Variants of a minibinder against a Cd(II)/Pb(II)-responsive transcriptional regulator

The target was the Cd(II)/Pb(II)-responsive transcriptional regulator from Pseudomonadota.

Target sequence: MKIGELAAATSCPVETIRYYEREGLLPEPARSSANYRLYARAHAQRLRFIRHCRALDMTLDEIRTLLDHHDRPRQPCNAVNELIDDHLAHVEARLAQLQALREALVTLRSRCNGESDASHCGILQELSQPLPDRTPTVPDARSHVPGAHRSG

Starting binder sequence: GPTSRDLDELMREIRAGLLEALREVARREGRREAERAMDRAMAELARIAQRRGFSDELRMDAIDRMLDIFEEAMR

All structures and shifts in binding were predicted by computation, and none was confirmed by measurement.

M60W, in helix 3 of the binder, was predicted to be unfavorable for binding. It replaced a flexible methionine with a bulky, rigid ring. Neither the starting design nor this variant could be placed reliably on the target, so no contacts explained the decline.

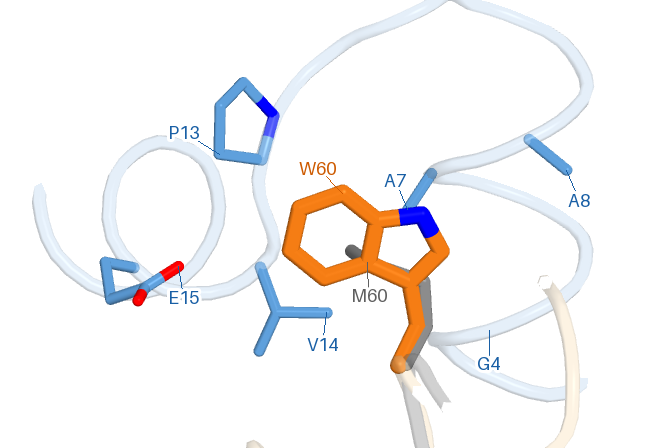
M60W near target Pro13, Val14 and Glu15, with the old binder laid onto the new pose, the old side chain gray, the new one orange and target residues blue. The close-ups each come from a single predicted structure, whose polar contacts are dashed; some don't hold up in repeat predictions, and the text doesn't count them.

R32N, in helix 2, impaired predicted binding. Asparagine is shorter than arginine and lacks its charge, but the binder's position was still uncertain, and the loss could not be traced to an interaction.

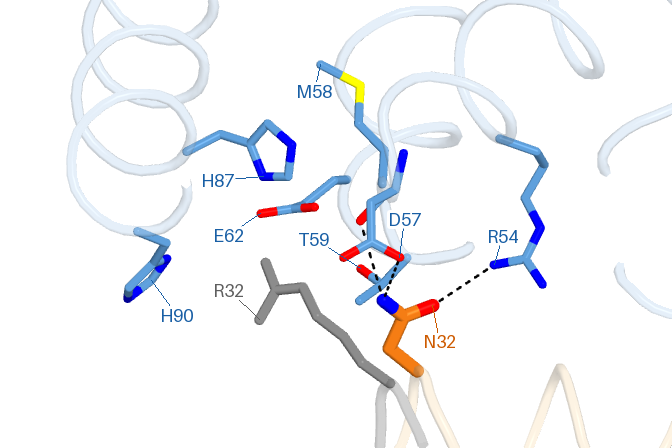
R32N with target Asp57, Thr59, Glu62 and His90.

With F70W, in helix 3, the binder ranked far above the starting design in predicted binding. It now had a well-defined pose, in which Trp70 lay against target Tyr19 and hydrogen-bonded to target Glu23. Tryptophan offers a broader aromatic face than phenylalanine and adds a ring NH donor, which probably suited this pairing of a tyrosine and a carboxylate. The variant became the best design so far.

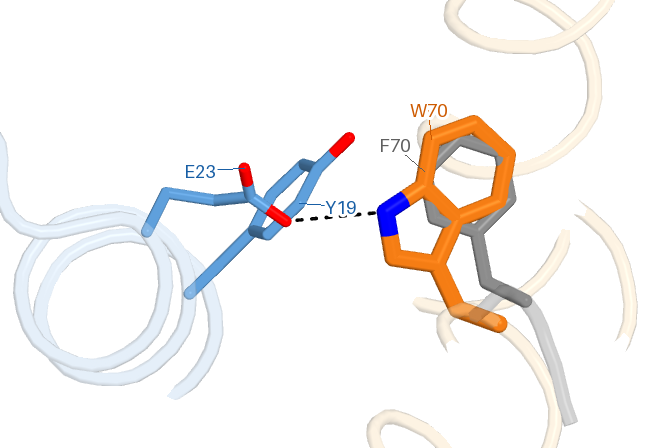
F70W with target Tyr19 and Glu23.

The computed verdict on A46Y, in helix 2, was reduced binding. Both alanine and tyrosine rested against target Glu15. Elsewhere, binder Met42 gained contact with target Tyr19, while binder Arg59 lost its salt bridge to target Glu15. The larger ring may have disturbed the local fit, but the contacts gave no clear cause.

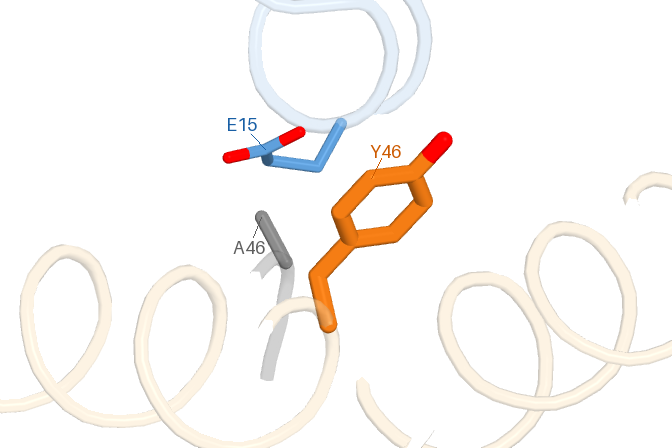
A46Y with target Glu15.

Together, R32Y and D64W were predicted to be strongly unfavorable for binding. Binder Arg32 had formed a salt bridge with target Glu62, hydrogen-bonded to the backbone of target Asp57 and leaned on target Thr59 and His90. Binder Asp64, in helix 3, had paired with target Arg18 and Arg22. The variant had no reliable pose, plausibly because neither aromatic residue could replace those charge pairs, although the two effects could not be separated.

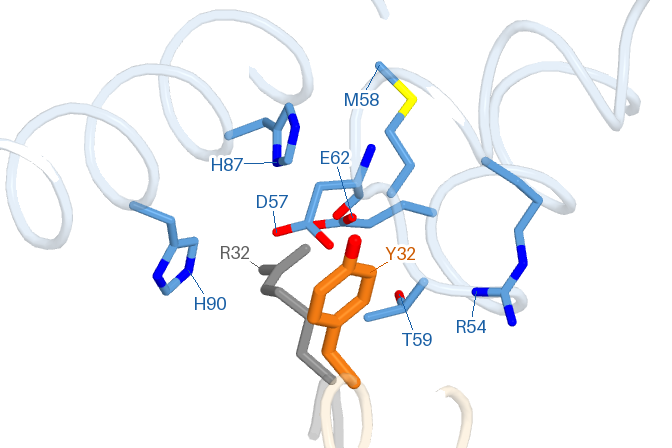
R32Y near target Asp57, Thr59, Glu62 and His90, with the variant laid onto the earlier design's pose.

D39A, in helix 2, sharply impaired predicted binding. Binder Asp39 had formed a salt bridge with target Arg54, and with alanine the binder's placement became uncertain. A methyl group cannot pair with arginine, which suggested that the carboxylate had helped hold this helix in place.

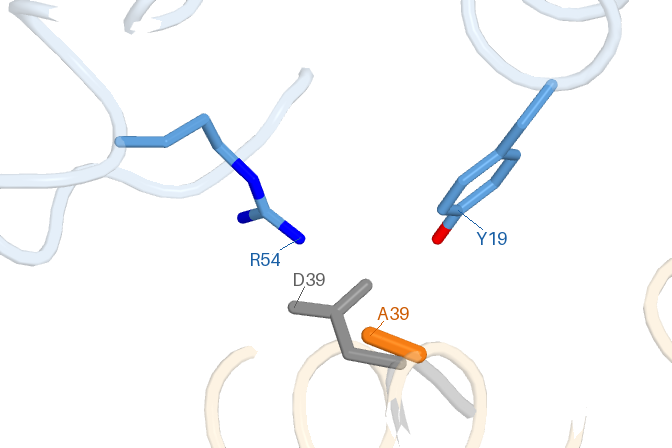
D39A near target Tyr19 and Arg54, with the variant laid onto the earlier design's pose.

With L67K, in helix 3, predicted binding fell far below that of the best design so far. Binder Leu67 had nestled against target Tyr19 and Arg22, whereas the lysine variant lacked a dependable pose. Lysine probably gave up hydrophobic packing while bringing a positive charge toward an arginine.

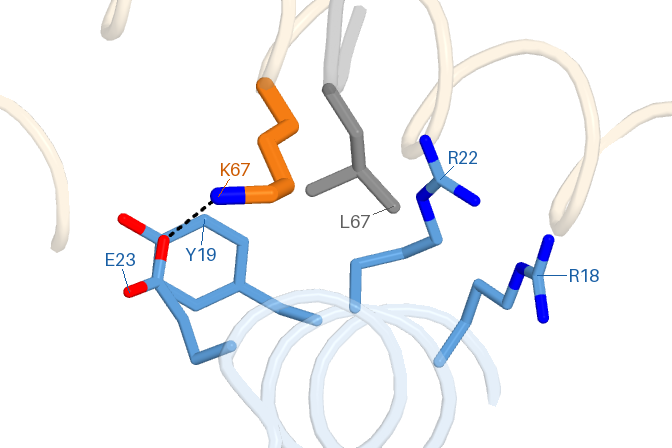
L67K with target Arg18, Tyr19, Arg22 and Glu23.

The verdict on E35L, in helix 2, was greatly reduced predicted binding. Binder Glu35 had paired with target Arg54, contacted target Thr59 and Leu60, and hydrogen-bonded to the backbone of that leucine. The variant could not be positioned with confidence. A nonpolar side chain could supply neither polar interaction, which likely accounted for the loss.

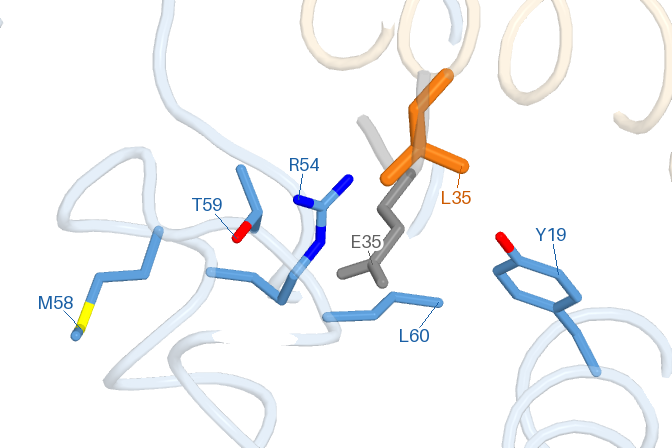
E35L with target Arg54, Thr59 and Leu60.

E71I, in helix 3, was highly unfavorable for modelled binding. Binder Glu71 had made a salt bridge with target Arg22, which isoleucine only grazed. The position appeared to need a complementary charge more than a hydrophobic surface.

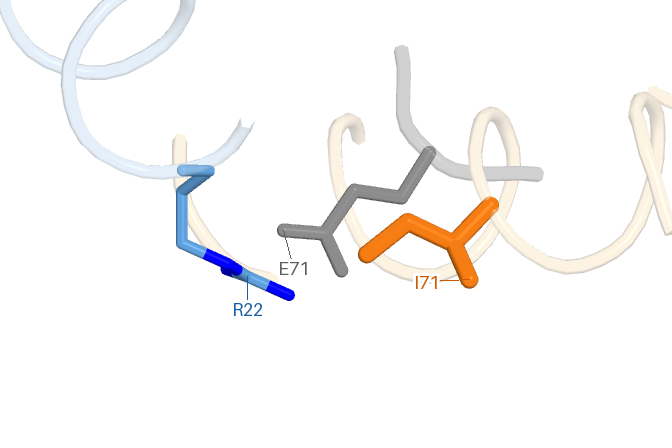
E71I with target Arg22.

R59Q, also in helix 3, hardly moved predicted binding. Binder Arg59 had paired with target Glu15, while glutamine made no lasting contact with the target. That salt bridge therefore seemed dispensable. The design carrying F70W alone remained the best so far.

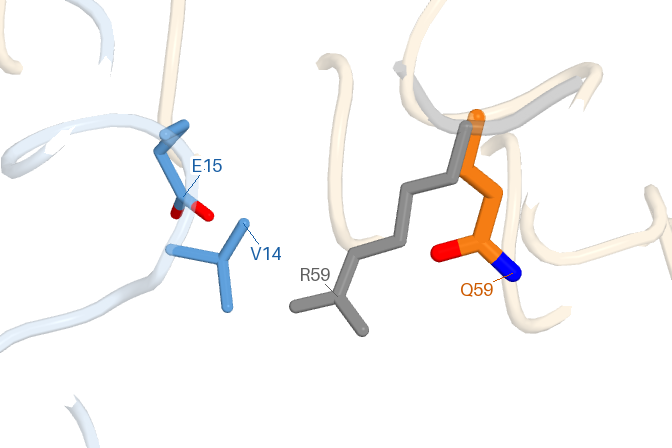
R59Q with target Val14 and Glu15.

With D39E, the binder ranked above the best design so far in predicted binding. Binder Glu39 kept the salt bridge to target Arg54 and also reached target Tyr19, so the extra methylene probably added packing without sacrificing charge. As the pose shifted, binder Met42 also met target Tyr19. Binder Arg36 moved away from the like charge of target Arg94 and toward that of target Arg54, whose backbone it hydrogen-bonded. Salt bridges from binder Arg59 to target Glu15 and from binder Asp64 to target Arg22 were lost. D39E was carried forward.

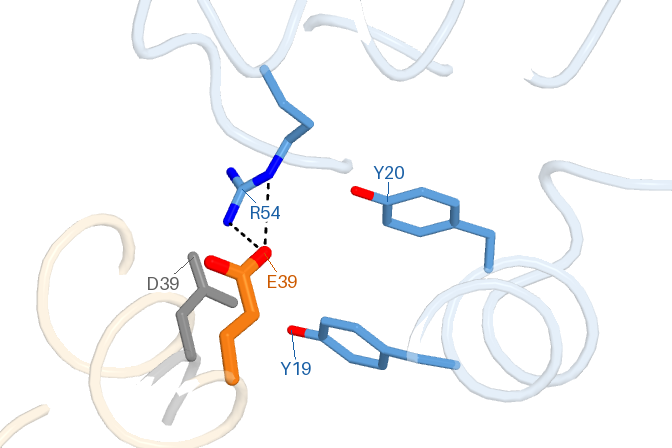
D39E with target Tyr19, Tyr20 and Arg54.

The computed verdict on R32L with D68F was much weaker binding. In an altered pose, binder Leu32 merely lay against target Asp57, without arginine's backbone hydrogen bond or its salt bridge to target Glu62. In helix 3, binder Asp68 had paired with target Arg22, which phenylalanine scarcely reached. Losing either charge pair, or both, could have caused the decline.

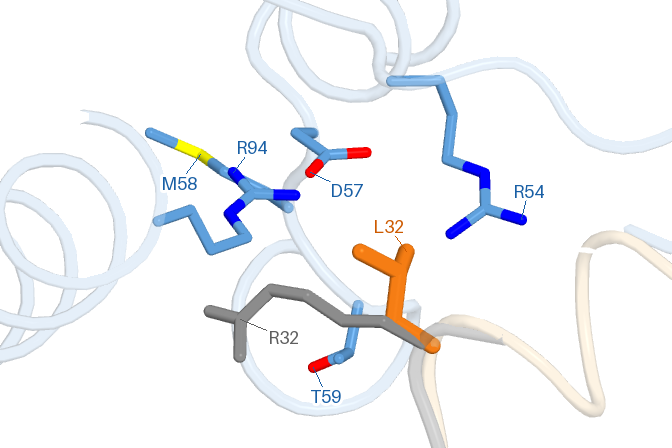
R32L near target Asp57, Met58 and Thr59, with the old binder laid onto the new pose.

E39S was predicted to be very unfavorable for binding. Serine only brushed target Tyr19 and Arg54, both of which glutamate had engaged. The binder also moved, and its Arg36 lost the hydrogen bond to the target backbone. Taken with the alanine and aspartate results, this suggested that position 39 needed a negative charge and benefited from longer reach.

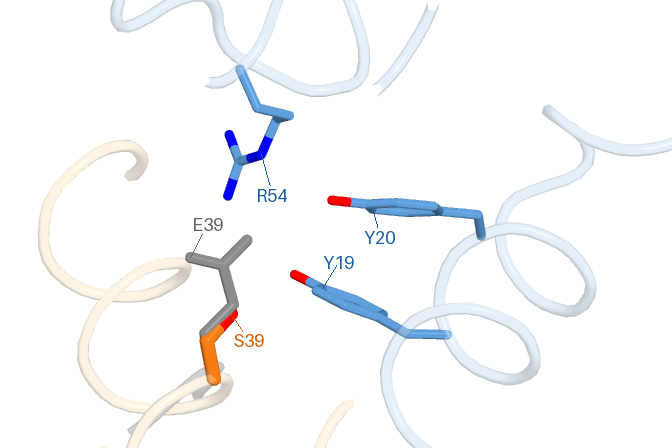
E39S with target Tyr19, Tyr20 and Arg54.

E29R with Q50E left predicted binding about the same, although the pose shifted. In helix 1, binder Glu29 had rested on Arg142 in a target loop, whereas the new arginine made only glancing contact with target Asp140. Binder position 50, in helix 2, had no persistent target contact as either residue. Both positions seemed peripheral, and neither change was kept.

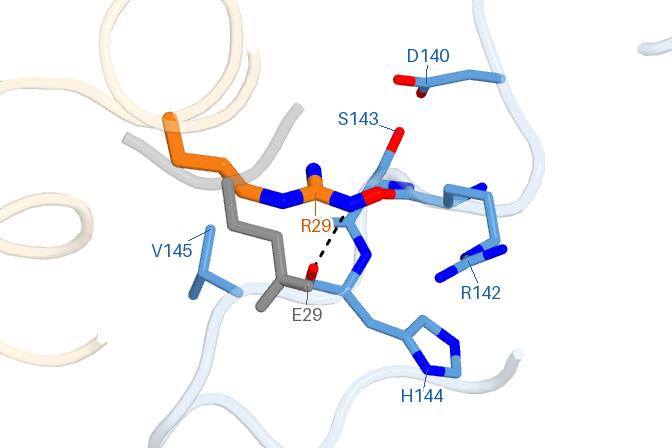
E29R with target Asp140, Arg142 and Ser143.

With E35Q and A43R, both in helix 2, the binder ranked far below the best design so far in modelled binding. Binder Gln35 lost glutamate's salt bridge to target Arg54 and its hydrogen bond to the backbone of target Leu60. Binder residue 43 hardly met target Glu15 before or after. In the shifted pose, binder Arg31 switched from target Glu23 to Asp61, binder Asp64 regained target Arg22, and binder Arg36 left target Arg54. Given the E35L result, the missing carboxylate was the likelier cause, though A43R may have contributed.

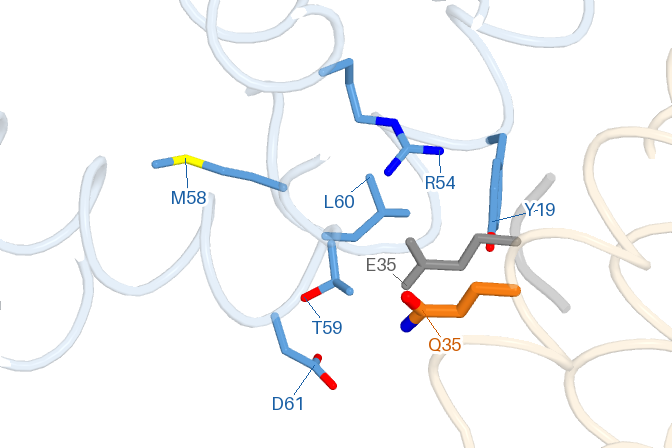
E35Q with target Arg54, Thr59, Leu60 and Asp61.

The verdict on R31V with R36W, both in helix 2, was improved predicted binding. Binder Arg31 had paired with target Glu23, while valine just skimmed target Thr59. Binder Arg36 had made a salt bridge with target Asp57 and a backbone hydrogen bond to target Arg54, but sat near the latter's positive charge. Tryptophan instead packed against that arginine and hydrogen-bonded to the aspartate. The pose adjusted, and binder Met38 gained contact with target Tyr19. Exchanging charge repulsion for packing may have helped, but neither change was tested alone. Both were carried forward.

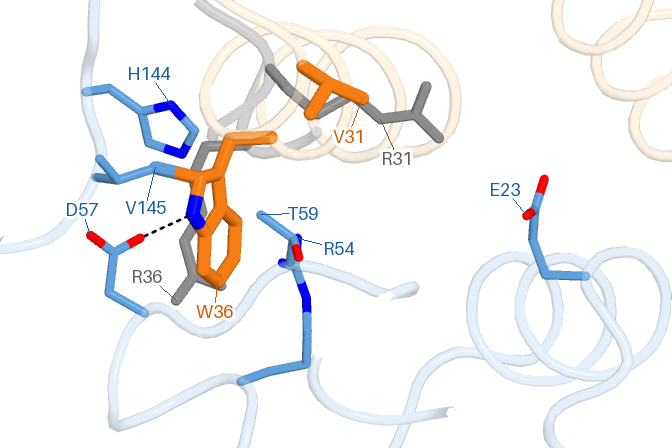
R31V and R36W with target Glu23, Arg54, Asp57 and Thr59.

R40D with M60Q was roughly neutral for predicted binding. In helix 2, binder Arg40 had lacked a steady target partner, and aspartate formed a salt bridge with target Arg150. Binder Met60 had lain against target Val14 and Arg18, whereas glutamine hydrogen-bonded to that arginine. The effects may have been small or may have cancelled, and the pair was not kept.

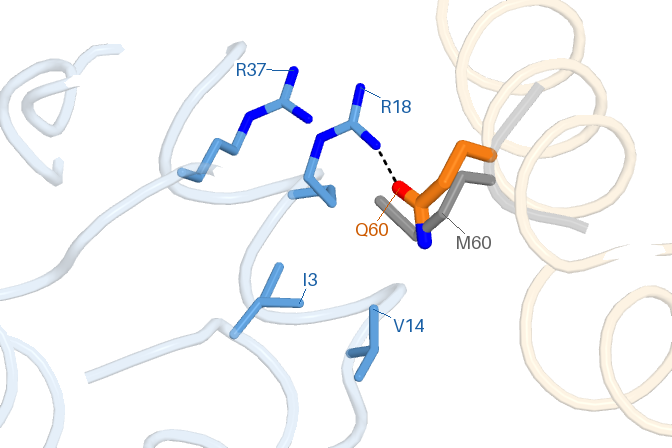
M60Q with target Val14 and Arg18.

W36F impaired predicted binding. Phenylalanine made packing contacts with target Arg54 and Asp57 but could not donate the hydrogen bond that tryptophan had made to the aspartate. As at binder position 70, the ring NH, the larger surface or both appeared to matter, and tryptophan was retained.

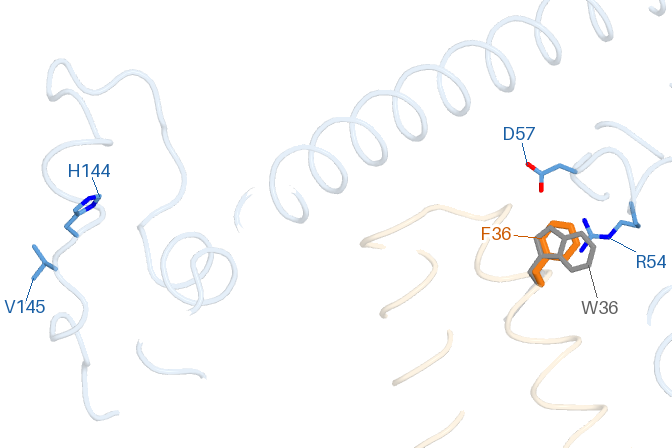
W36F with target Arg54 and Asp57.

The best design overall carried R31V, R36W, D39E and F70W. It ranked far above the starting design in predicted binding, and its interface was modelled with confidence.

Final binder sequence: GPTSRDLDELMREIRAGLLEALREVARREGVREAEWAMERAMAELARIAQRRGFSDELRMDAIDRMLDIWEEAMR

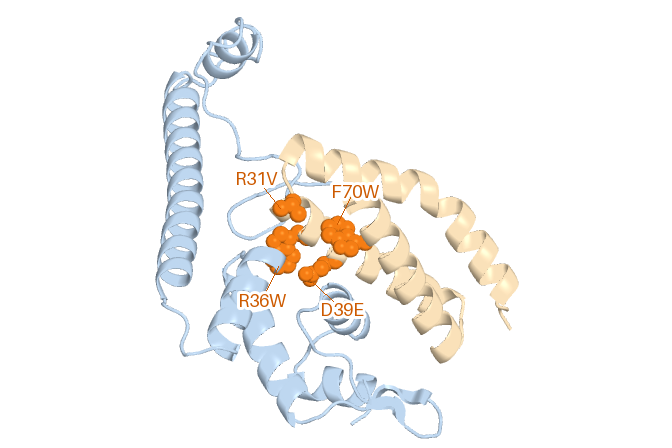
The final complex, with the target pale blue, the binder pale orange and the side chains that differ from the start as orange spheres.

The predictions favored a binder that met this target's arginines with acidic side chains: Glu35 and Glu39 on helix 2 for target Arg54, and Asp64, Asp68 and Glu71 on helix 3 for target Arg18 and Arg22. The evidence was weaker for the two aspartates, which were changed only alongside binder Arg32, itself the preferred partner for target Asp57 and Glu62. Tryptophan was favored at binder positions 36 and 70, where it could pack on one target residue and hydrogen-bond to a nearby carboxylate. Binder Met38, Met42 and Leu67 supplied hydrophobic contact around target Tyr19, while binder positions 29, 40, 50 and 59 tolerated the changes tried. The predictions argued against neutralizing the interface acids, replacing Arg32, or placing lysine at 67, tyrosine at 46, tryptophan at 60, or phenylalanine at 36 or 70 of the binder.